# Designing a nanobody against methylated-DNA--[protein]-cysteine S-methyltransferase

The target is methylated-DNA--[protein]-cysteine S-methyltransferase from Actinomycetota.

Target sequence: MNKVAEFSSPFGNMFIAFNELGITGSALTQTTSLDQFCEKTKNFTGAGCEKISSLPQRLLKALTLWGKKHDDSGLIFDFGSSTSFQQNVWNACLAIPFGSTLSYGELAALVKNPKAARAVGSALGVNPFLILIPCHRVIGSDGNLGGYAGGINLKSFLLEVEEAK

Starting nanobody, numbered sequentially rather than by an antibody scheme: QVQLQESGGGLVQAGGSLRLSCAASGNLGSVYFMGWYRQAPGKEREFVASIFSNGIALYADSVKGRFTISRDNAKNTVYLQMNSLKPEDTAVYYCAVRVIDFGTTNERKSYWGQGTQVTVSS

Predicted complex (target, then binder):
Amino acid sequence: MNKVAEFSSPFGNMFIAFNELGITGSALTQTTSLDQFCEKTKNFTGAGCEKISSLPQRLLKALTLWGKKHDDSGLIFDFGSSTSFQQNVWNACLAIPFGSTLSYGELAALVKNPKAARAVGSALGVNPFLILIPCHRVIGSDGNLGGYAGGINLKSFLLEVEEAK
Amino acid sequence: QVQLQESGGGLVQAGGSLRLSCAASGNLGSVYFMGWYRQAPGKEREFVASIFSNGIALYADSVKGRFTISRDNAKNTVYLQMNSLKPEDTAVYYCAVRVIDFGTTNERKSYWGQGTQVTVSS
């Protein structure tokens, strides 16, 4: 069973899903309803969601550190039954500093499969941890935004927030 | 545990150069990212430059063209060559190392140096 609570982040208010192993999903509340977020989390994890009023203290501290200091070291993700390739791509995204970007080809090279740019794009497109795993920081080598799991407008917004900082 | 040894800071006149280095030692695992951040008095820590194990380098806009990052993977050492220094570059510079354990349960560890002072006088 996943628990869901809200967190006020620098990018806006967020739903955070988690279990005993770690974070199982995240999204901006402005871009999804609680029901839609829980359905997506259920599809990823195989388990339903229970809305709760407050985050556990340890998770709240980790999210606060992430939001104020751009330090994700306290965030523990439960990647579930995702593939090793998906996890490698998502972990490589976590290494992209706030305010920076990499190309799909550069990210493919980091996961040691330099011809896998299309597969990288597919893995980014199914990222269930929006904002926290920063796949919005991966763009085309020509500067084109490409796709994004939360939509192109959200990707543009996130990049603008990071640039203004 | 990982230990970071920073060196190369100091006082320099505007327009001058400094070279920072940071050697990482200890139980390192797979070092994925090495980089530099800085914090001026009364300001938040900000990103300066980073380099991945495959040589891809990233720079903050404020230092592009003036600073060059490089690394020696065999020594787990990162270098920051800082040219054309300006008074606004005055800060404590921190070395950062990120170790990423790829797998089904992700563990990420970030290590920070003690900082080295860079002071650029007009």
């Amino acid at each position: 069973m996943n628990k869901v609570a809200e967190f006020s982040s620098p990018f806006g208010n967020m739903f955070i899903a988690f279990n005993e192993l770690g974070i199982t999903g995240s999204a901006l509340t402005q871009t999804t309803s609680l029901d839609q977020f829980c359905e997506k989390t259920k599809n990823f994890t195989g388990a339903g969601c229970e809305k709760i009023s407050s985050l556990p203290q340890r998770l709240l501290k980790a999210l606060t550190l992430w939001g104020k200091k751009h330090d994700d070291s306290g965030l523990i993700f439960d990647f579930g039954s995702s593939t090793s390739f998906q996890q490698n791509v998502w972990n490589a995204c976590l290494a992209i500093p706030f305010g920076s970007t990499l190309s799909y080809g550069e990210l493919a090279a980091l996961v040691k499969n330099p011809k896998a740019a299309r597969a990288v794009g597919s893995a980014l497109g199914v990222n269930p941890f929006l904002i926290l795993i920063p796949c919005h920081r991966v763009i085309g080598s020509d500067g084109n935004l490409g796709g994004y799991a939360g939509g192109i407008n959200l990707k543009s917004f996130l990049l603008e927030v990071e640039e203004a900082k | 545990q990982v230990q970071l040894q920073e060196s190369g800071g100091g006082l320099v006149q505007a327009g001058g150069s400094l070279r920072l280095s940071c050697a990482a030692s200890g139980n390192l695992g797979s070092v994925y990212f090495m980089g530099w951040y800085r914090q001026a008095p009364g300001k938040e820590r900000e990103f300066v430059a980073s380099i991945f194990s495959n040589g891809i380098a990233l720079y903050a806009d404020s230092v592009k063209g003036r600073f060059t990052i490089s690394r020696d993977n065999a020594k787990n050492t990162v270098y920051l060559q800082m040219n054309s220094l300006k008074p606004e570059d005055t800060a404590v510079y921190y070395c950062a190392v990120r170790v990423i354990d790829f797998g089904t349960t992700n563990e990420r560890k970030s290590y920070w140096g003690q900082g080295t002072q860079v002071t650029v006088s007009s």

Every structure and binding outcome here is a computer prediction, not a measurement.

## CDR1 and CDR3

What does F33W/D101G do to the binder? F33 in CDR1 only grazes target A95, and D101 in CDR3 has no consistent contact.

Result: Predicted binding is reduced, and the starting design remains the parent sequence. The model cannot place this candidate reliably. Tryptophan may crowd the interface, or glycine may loosen CDR3.

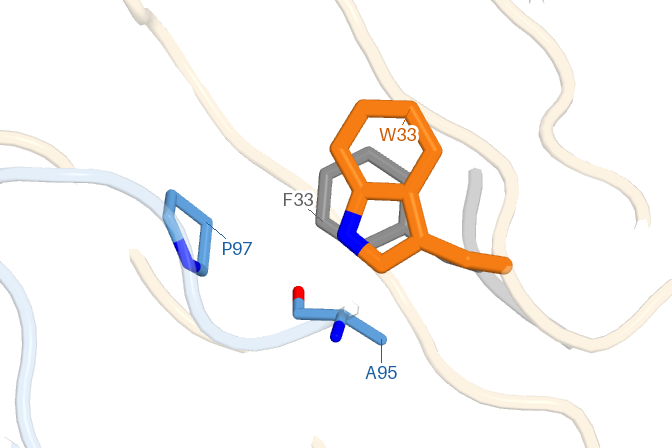
F33W near target A95 and P97, with the old side chain gray, the new one orange and target residues blue. Throughout, dashed lines are the polar contacts of just the one model drawn; only those that persist from model to model count as bonds in the text.

How does N106T fare? Binder N106, in CDR3, lightly brushes target F77 and F79.

Result: Predicted binding is essentially unchanged, so the parent stays. Threonine skims target L75, I76, F77, F79 and N91, while binder Y32 loses its packing against target A92 and L110. The extra glancing contacts seem to bring no net benefit.

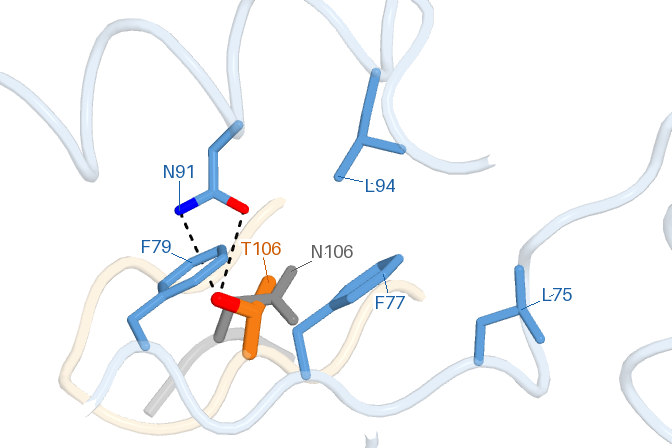
N106T among target L75, F77, F79 and N91.

What happens with S110R? Binder S110, near the end of CDR3, makes no lasting contact with the target.

Result: The candidate is less likely to bind, by the model, and is dropped. No dependable pose emerges. Target D71 and D72 lie nearby, but their negative charge is apparently not enough to make arginine suit this position.

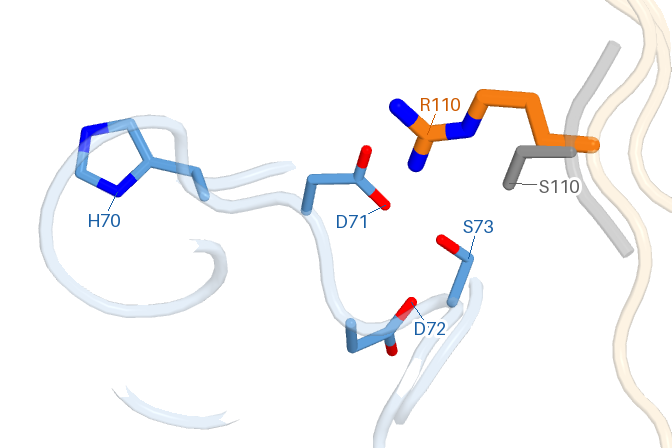
S110R beside target H70, D71, D72 and S73.

## CDR2 and the patch around target L102

What is the effect of I56L/N106S? Binder I56 in CDR2 rests against target E106, and binder N106 has only its light contact with target F77 and F79.

Result: The pair is predicted to improve binding, and this candidate becomes the parent sequence. Binder L56 reaches target L102 and L110 as well as E106. Binder S106 forms a backbone-to-backbone hydrogen bond with target F77 and packs against F79, although binder Y32 loses target L110. Leucine's shape may fit the hydrophobic patch better, and a small serine may let CDR3 approach the target's strand. Either change could be responsible.

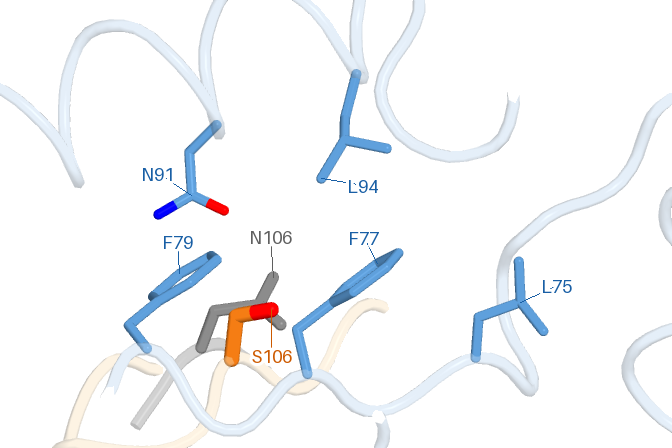
N106S with target L75, F77, F79 and N91.

How does the binder respond to L58K/F102L? Its L58 in CDR2 lies against target P97 and L102, and its F102 in CDR3 against target N91.

Result: This is a poorer predicted binder, and it is set aside. K58 makes a salt bridge with target E106 and a hydrogen bond to the backbone of target T101, while binder L102 only grazes target N88 and N91. Exposed polar bonds compete with water and may not repay the lost packing.

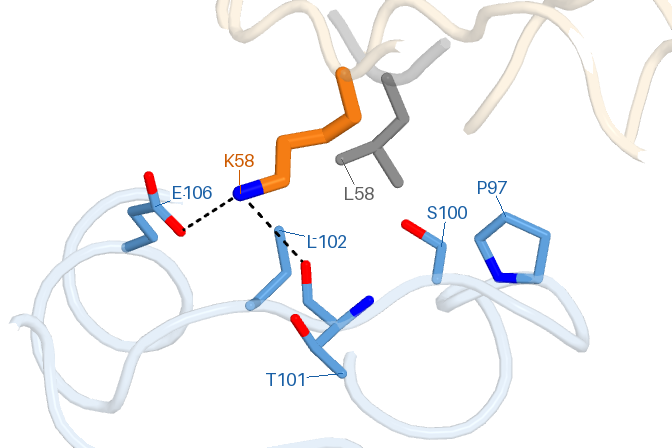
L58K among target P97, T101, L102 and E106.

What comes of N54M/L58H, both in CDR2? Binder N54 is at the fringe of target A109 and L110, and L58 covers target P97 and L102.

Result: Predicted binding is greatly reduced, and the parent is kept. With no reliable pose, the cause is uncertain. The more polar histidine may be a poor partner for proline and leucine, though methionine could also contribute.

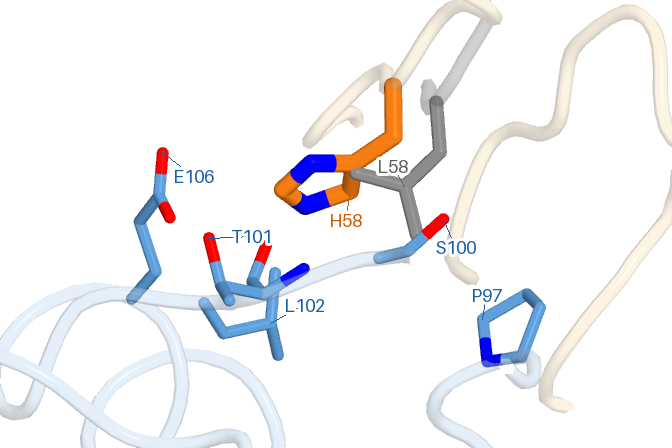
L58H near target P97, T101, L102 and E106.

What about L56G/S106I? Binder L56 packs against target L102, E106 and L110. Binder S106 pairs its backbone with target F77 and leans on F79.

Result: The candidate is far less likely to bind, by the model, and is discarded. It has no convincing placement. Glycine removes the side chain that fills the hydrophobic patch, and isoleucine may be too bulky beside the target's strand.

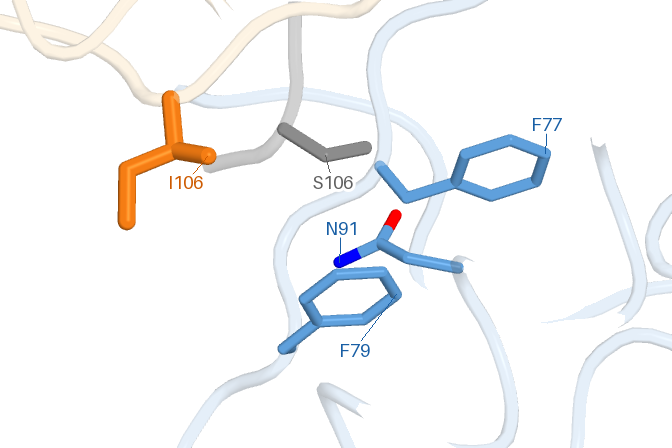
S106I, laid onto the parent's pose, beside target F77, F79 and N91.

## Polar contacts in CDR3 and packing in CDR2

How does T104S play out? Binder T104, in CDR3, forms a backbone-to-backbone hydrogen bond with target F79.

Result: Predicted binding stays about level, and the parent is retained. Serine keeps that bond and adds one from its backbone to target Q87. Since these bonds use the main chain, threonine's methyl group probably matters little.

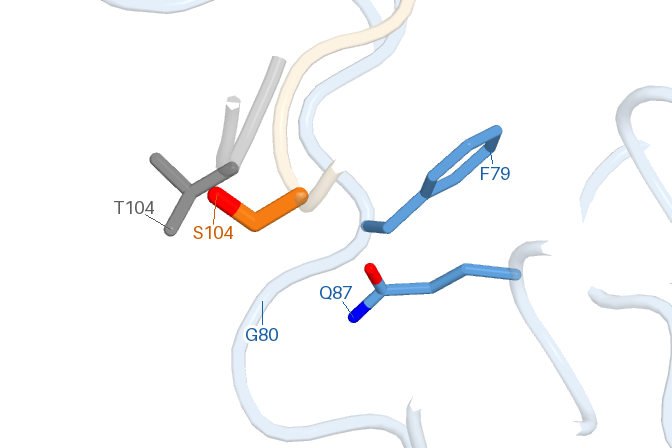
T104S next to target F79, G80 and Q87.

What follows from L56R/R108K? Binder L56 sits on target L102, E106 and L110. Binder R108, in CDR3, forms a salt bridge with target D72, hydrogen-bonds to the backbones of D72 and L75, and packs against F77 and L94.

Result: Together they are predicted to impair binding severely and are not kept. The model finds no trustworthy pose. Arginine at 56 would put a charge against the target's leucines, a plausible cost, but lysine's effect cannot be separated from it.

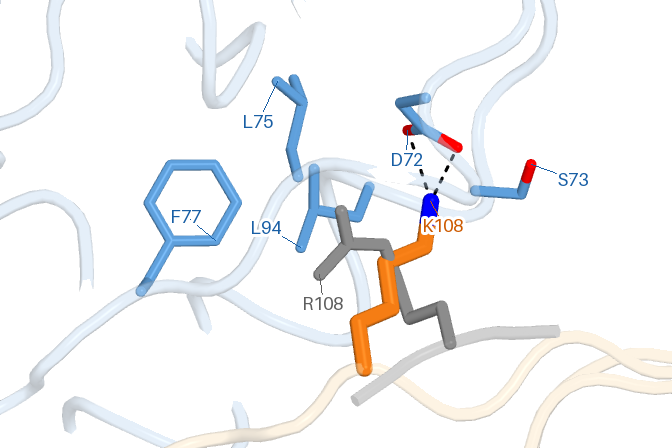
R108K near target D72, L75, F77 and L94.

And L58S/R108K? Binder L58 contacts target P97 and L102, while R108 bonds to target D72 and L75 and lies against F77 and L94.

Result: This is a much poorer predicted binder, so the parent stands. No pose is dependable. Serine is probably too small and polar to cover the proline and leucine, and lysine's own part remains unknown.

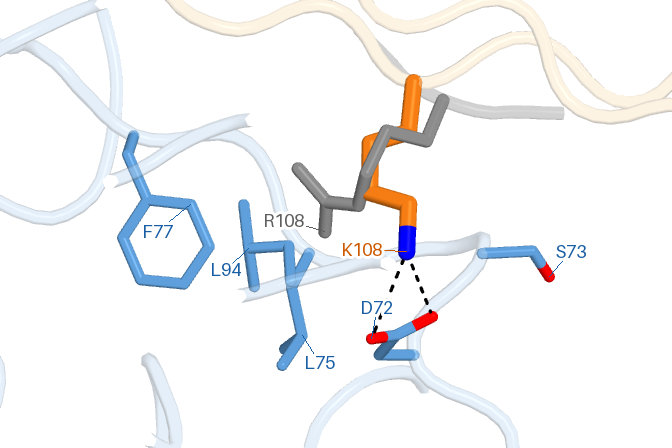
R108K beside target D72, S73, L75, F77 and L94.

What does L58Y/I100N/F102M do? Binder L58 rests on target P97 and L102, and binder I100 and F102 in CDR3 both rest on target N91.

Result: Predicted binding is sharply reduced, and none of the changes carries forward. The model cannot settle on a complex. Tyrosine may overfill the space at 58, or the CDR3 changes may disturb packing against the target's helix.

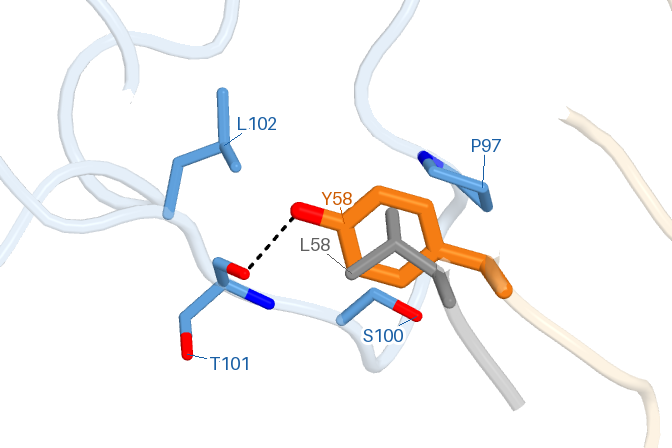
L58Y by target P97, S100, T101 and L102.

How does N54D/R98V turn out? Binder N54 brushes target A109 and L110. Binder R98, in CDR3, makes a salt bridge with target D72 and a hydrogen bond to the backbone of L94.

Result: By the model, the candidate is much less likely to bind, and the parent remains. Its placement is unresolved. Valine can make neither of arginine's bonds, and aspartate brings a charge toward a nonpolar surface, so both changes may carry a cost.

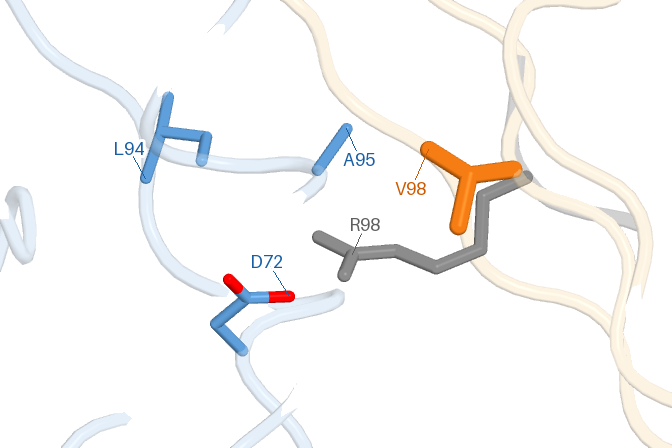
R98V near target D72, L94 and A95.

Where does F52Y/N54L/R108Q lead? Binder F52 in CDR2 packs against target A95 and L110, and N54 skims target A109 and L110. Binder R108 engages target D72, L75, F77 and L94.

Result: The combination is predicted to impair binding heavily and is dropped. There is no reliable pose to assign blame from. Tyrosine adds a hydroxyl at a nonpolar contact, and glutamine removes a positive charge near target D72.

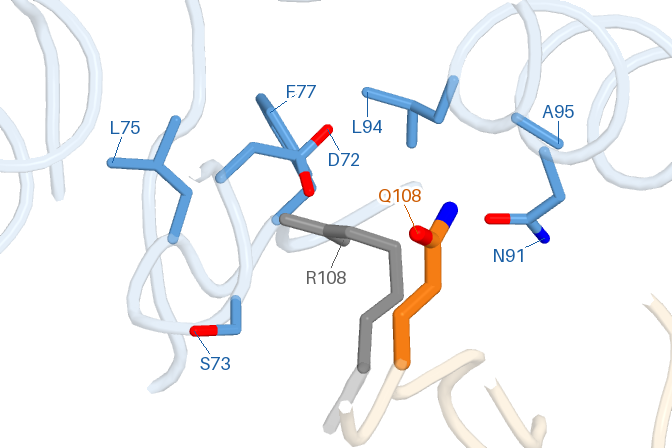
R108Q, laid onto the parent's pose, near target D72, L75, F77 and L94.

## CDR3 along the target's strand

What is the outcome of F33A/T104R? Binder F33 makes only slight contact with target A95, and T104 pairs its backbone with target F79.

Result: This is a better predicted binder and becomes the parent sequence. A33 has no consistent contact. R104 keeps the backbone pairing, forms a salt bridge with target D78, and packs against G80 while bonding to its backbone. Its own backbone also bonds to target Q87. Meanwhile, binder R108 loses its hydrogen bonds to the backbones of target D72 and L75 and its packing on F77. Arginine's reach to D78 is a plausible source of the gain, though removing bulk at 33 may also help.

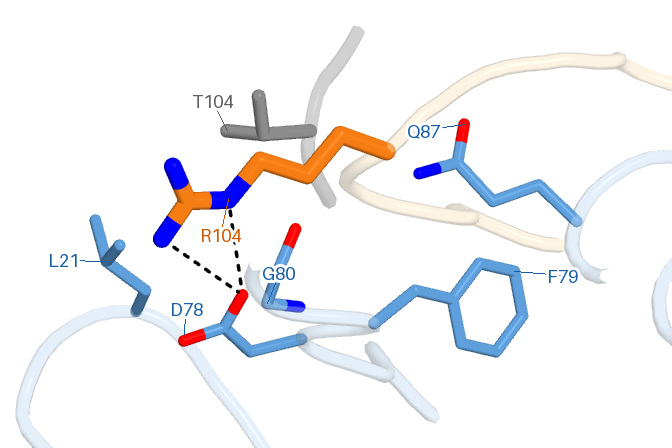
T104R with target D78, F79, G80 and Q87.

What does R108K do on its own? In this parent, binder R108 packs against target D72 and L94 and forms a salt bridge with D72.

Result: Predicted binding is improved, and lysine is carried forward. K108 has no stable target contact, while binder R98 gains packing against target L94. These contacts do not readily explain the gain. The earlier R108K candidates had a different parent and also replaced a CDR2 leucine, so their losses did not rule out lysine.

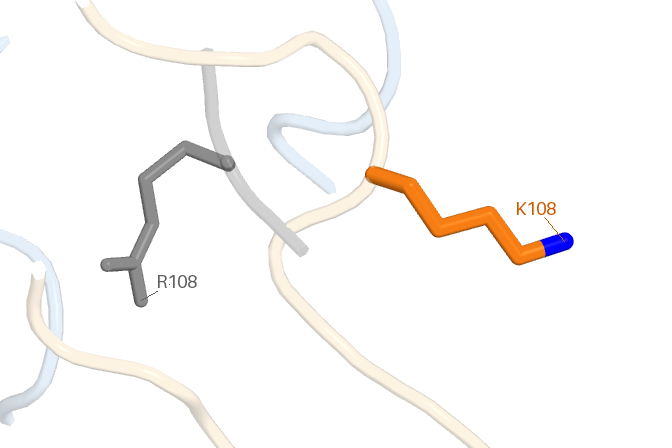
R108K, with the old binder laid onto the new pose and no target residue close enough to be drawn.

How do the CDR3 changes F102S/T105V/S110I fare? Binder F102 now lies against target N88. Binder T105 hydrogen-bonds to the backbone of target F77 and packs against F79, and S110 has no lasting contact.

Result: The candidate is more likely to bind, by the model, and takes over as the parent sequence. S102 makes no consistent contact, V105 packs against target L21, and I110 packs against target D71 with a backbone hydrogen bond to S73. Binder K108 now pairs its backbone with target G74 and L75, and binder Y32 gains target A92. Binder I100 loses target A95, and binder D101 loses its backbone bond to target N91. Valine and isoleucine favor extended backbones and may help CDR3 lie along the target's strand, but no single change can take the credit.

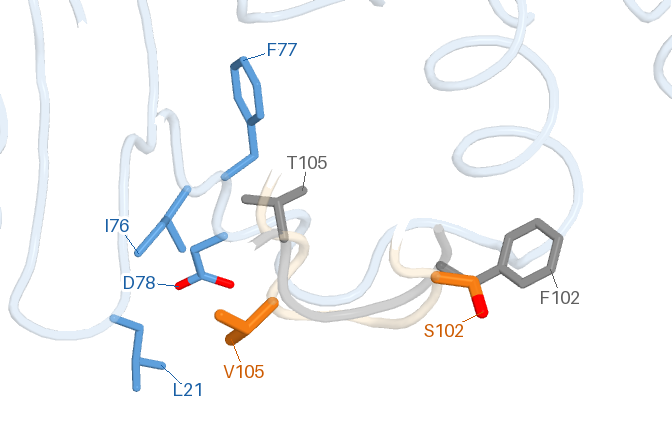
T105V and F102S, with the old binder laid onto the new pose, near target L21, I76, F77 and D78.

What happens with V99M/E107Y, also in CDR3? Binder V99 has no regular target contact, and E107 rests against target I76.

Result: The changes are predicted to impair binding, so the parent is kept. M99 stays out of steady contact, and Y107 still packs against target I76. Binder S106 gains packing on target F77 and a hydrogen bond to N91, but binder K108 loses its backbone pairing with target G74 and L75 and its packing on F77. The larger side chains may shift the loop away from that part of the strand.

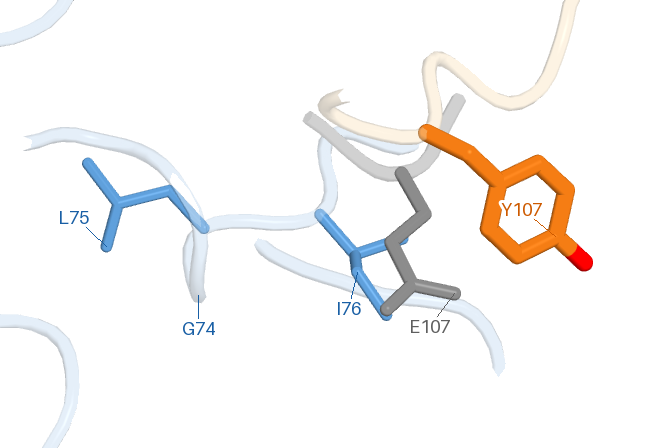
E107Y beside target G74, L75 and I76.

## The whole interface

The best design carries F33A/I56L/F102S/T104R/T105V/N106S/R108K/S110I. It is a far better predicted binder than the starting nanobody, and its interface is modelled with confidence.

Final sequence: QVQLQESGGGLVQAGGSLRLSCAASGNLGSVYAMGWYRQAPGKEREFVASIFSNGLALYADSVKGRFTISRDNAKNTVYLQMNSLKPEDTAVYYCAVRVIDSGRVSEKKIYWGQGTQVTVSS

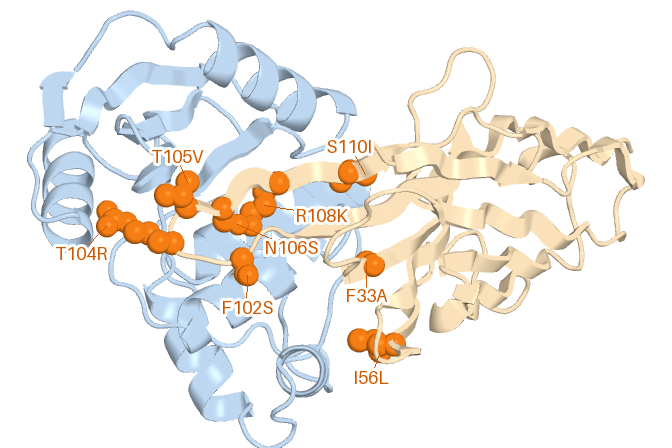
The final complex, with the target pale blue, the binder pale orange and side chains that differ from the start shown as orange spheres.

The predictions favor a CDR3 that runs along the target's strand and adjoining loops, with binder positions 104, 106 and 108 pairing their backbones with target F79, F77, G74 and L75. The favored side chains are arginine at 104 to reach target D78, a small serine at 106, lysine at 108, and branched hydrophobic residues at 105 and 110. Binder R98 supplies a salt bridge to target D72, and I100 packs against target N91.

They also favor nonpolar cover for target A95, P97, L102 and L110, provided by binder Y32, F47, F52, L56 and L58. Every candidate that replaces either leucine is a poorer predicted binder, though each also carries other changes.

The predictions argue against arginine at binder position 110. More tentatively, they disfavor charged, polar or very small residues at 56 and 58, loss of R98, and added bulk at 33, 106 or around 99 and 107.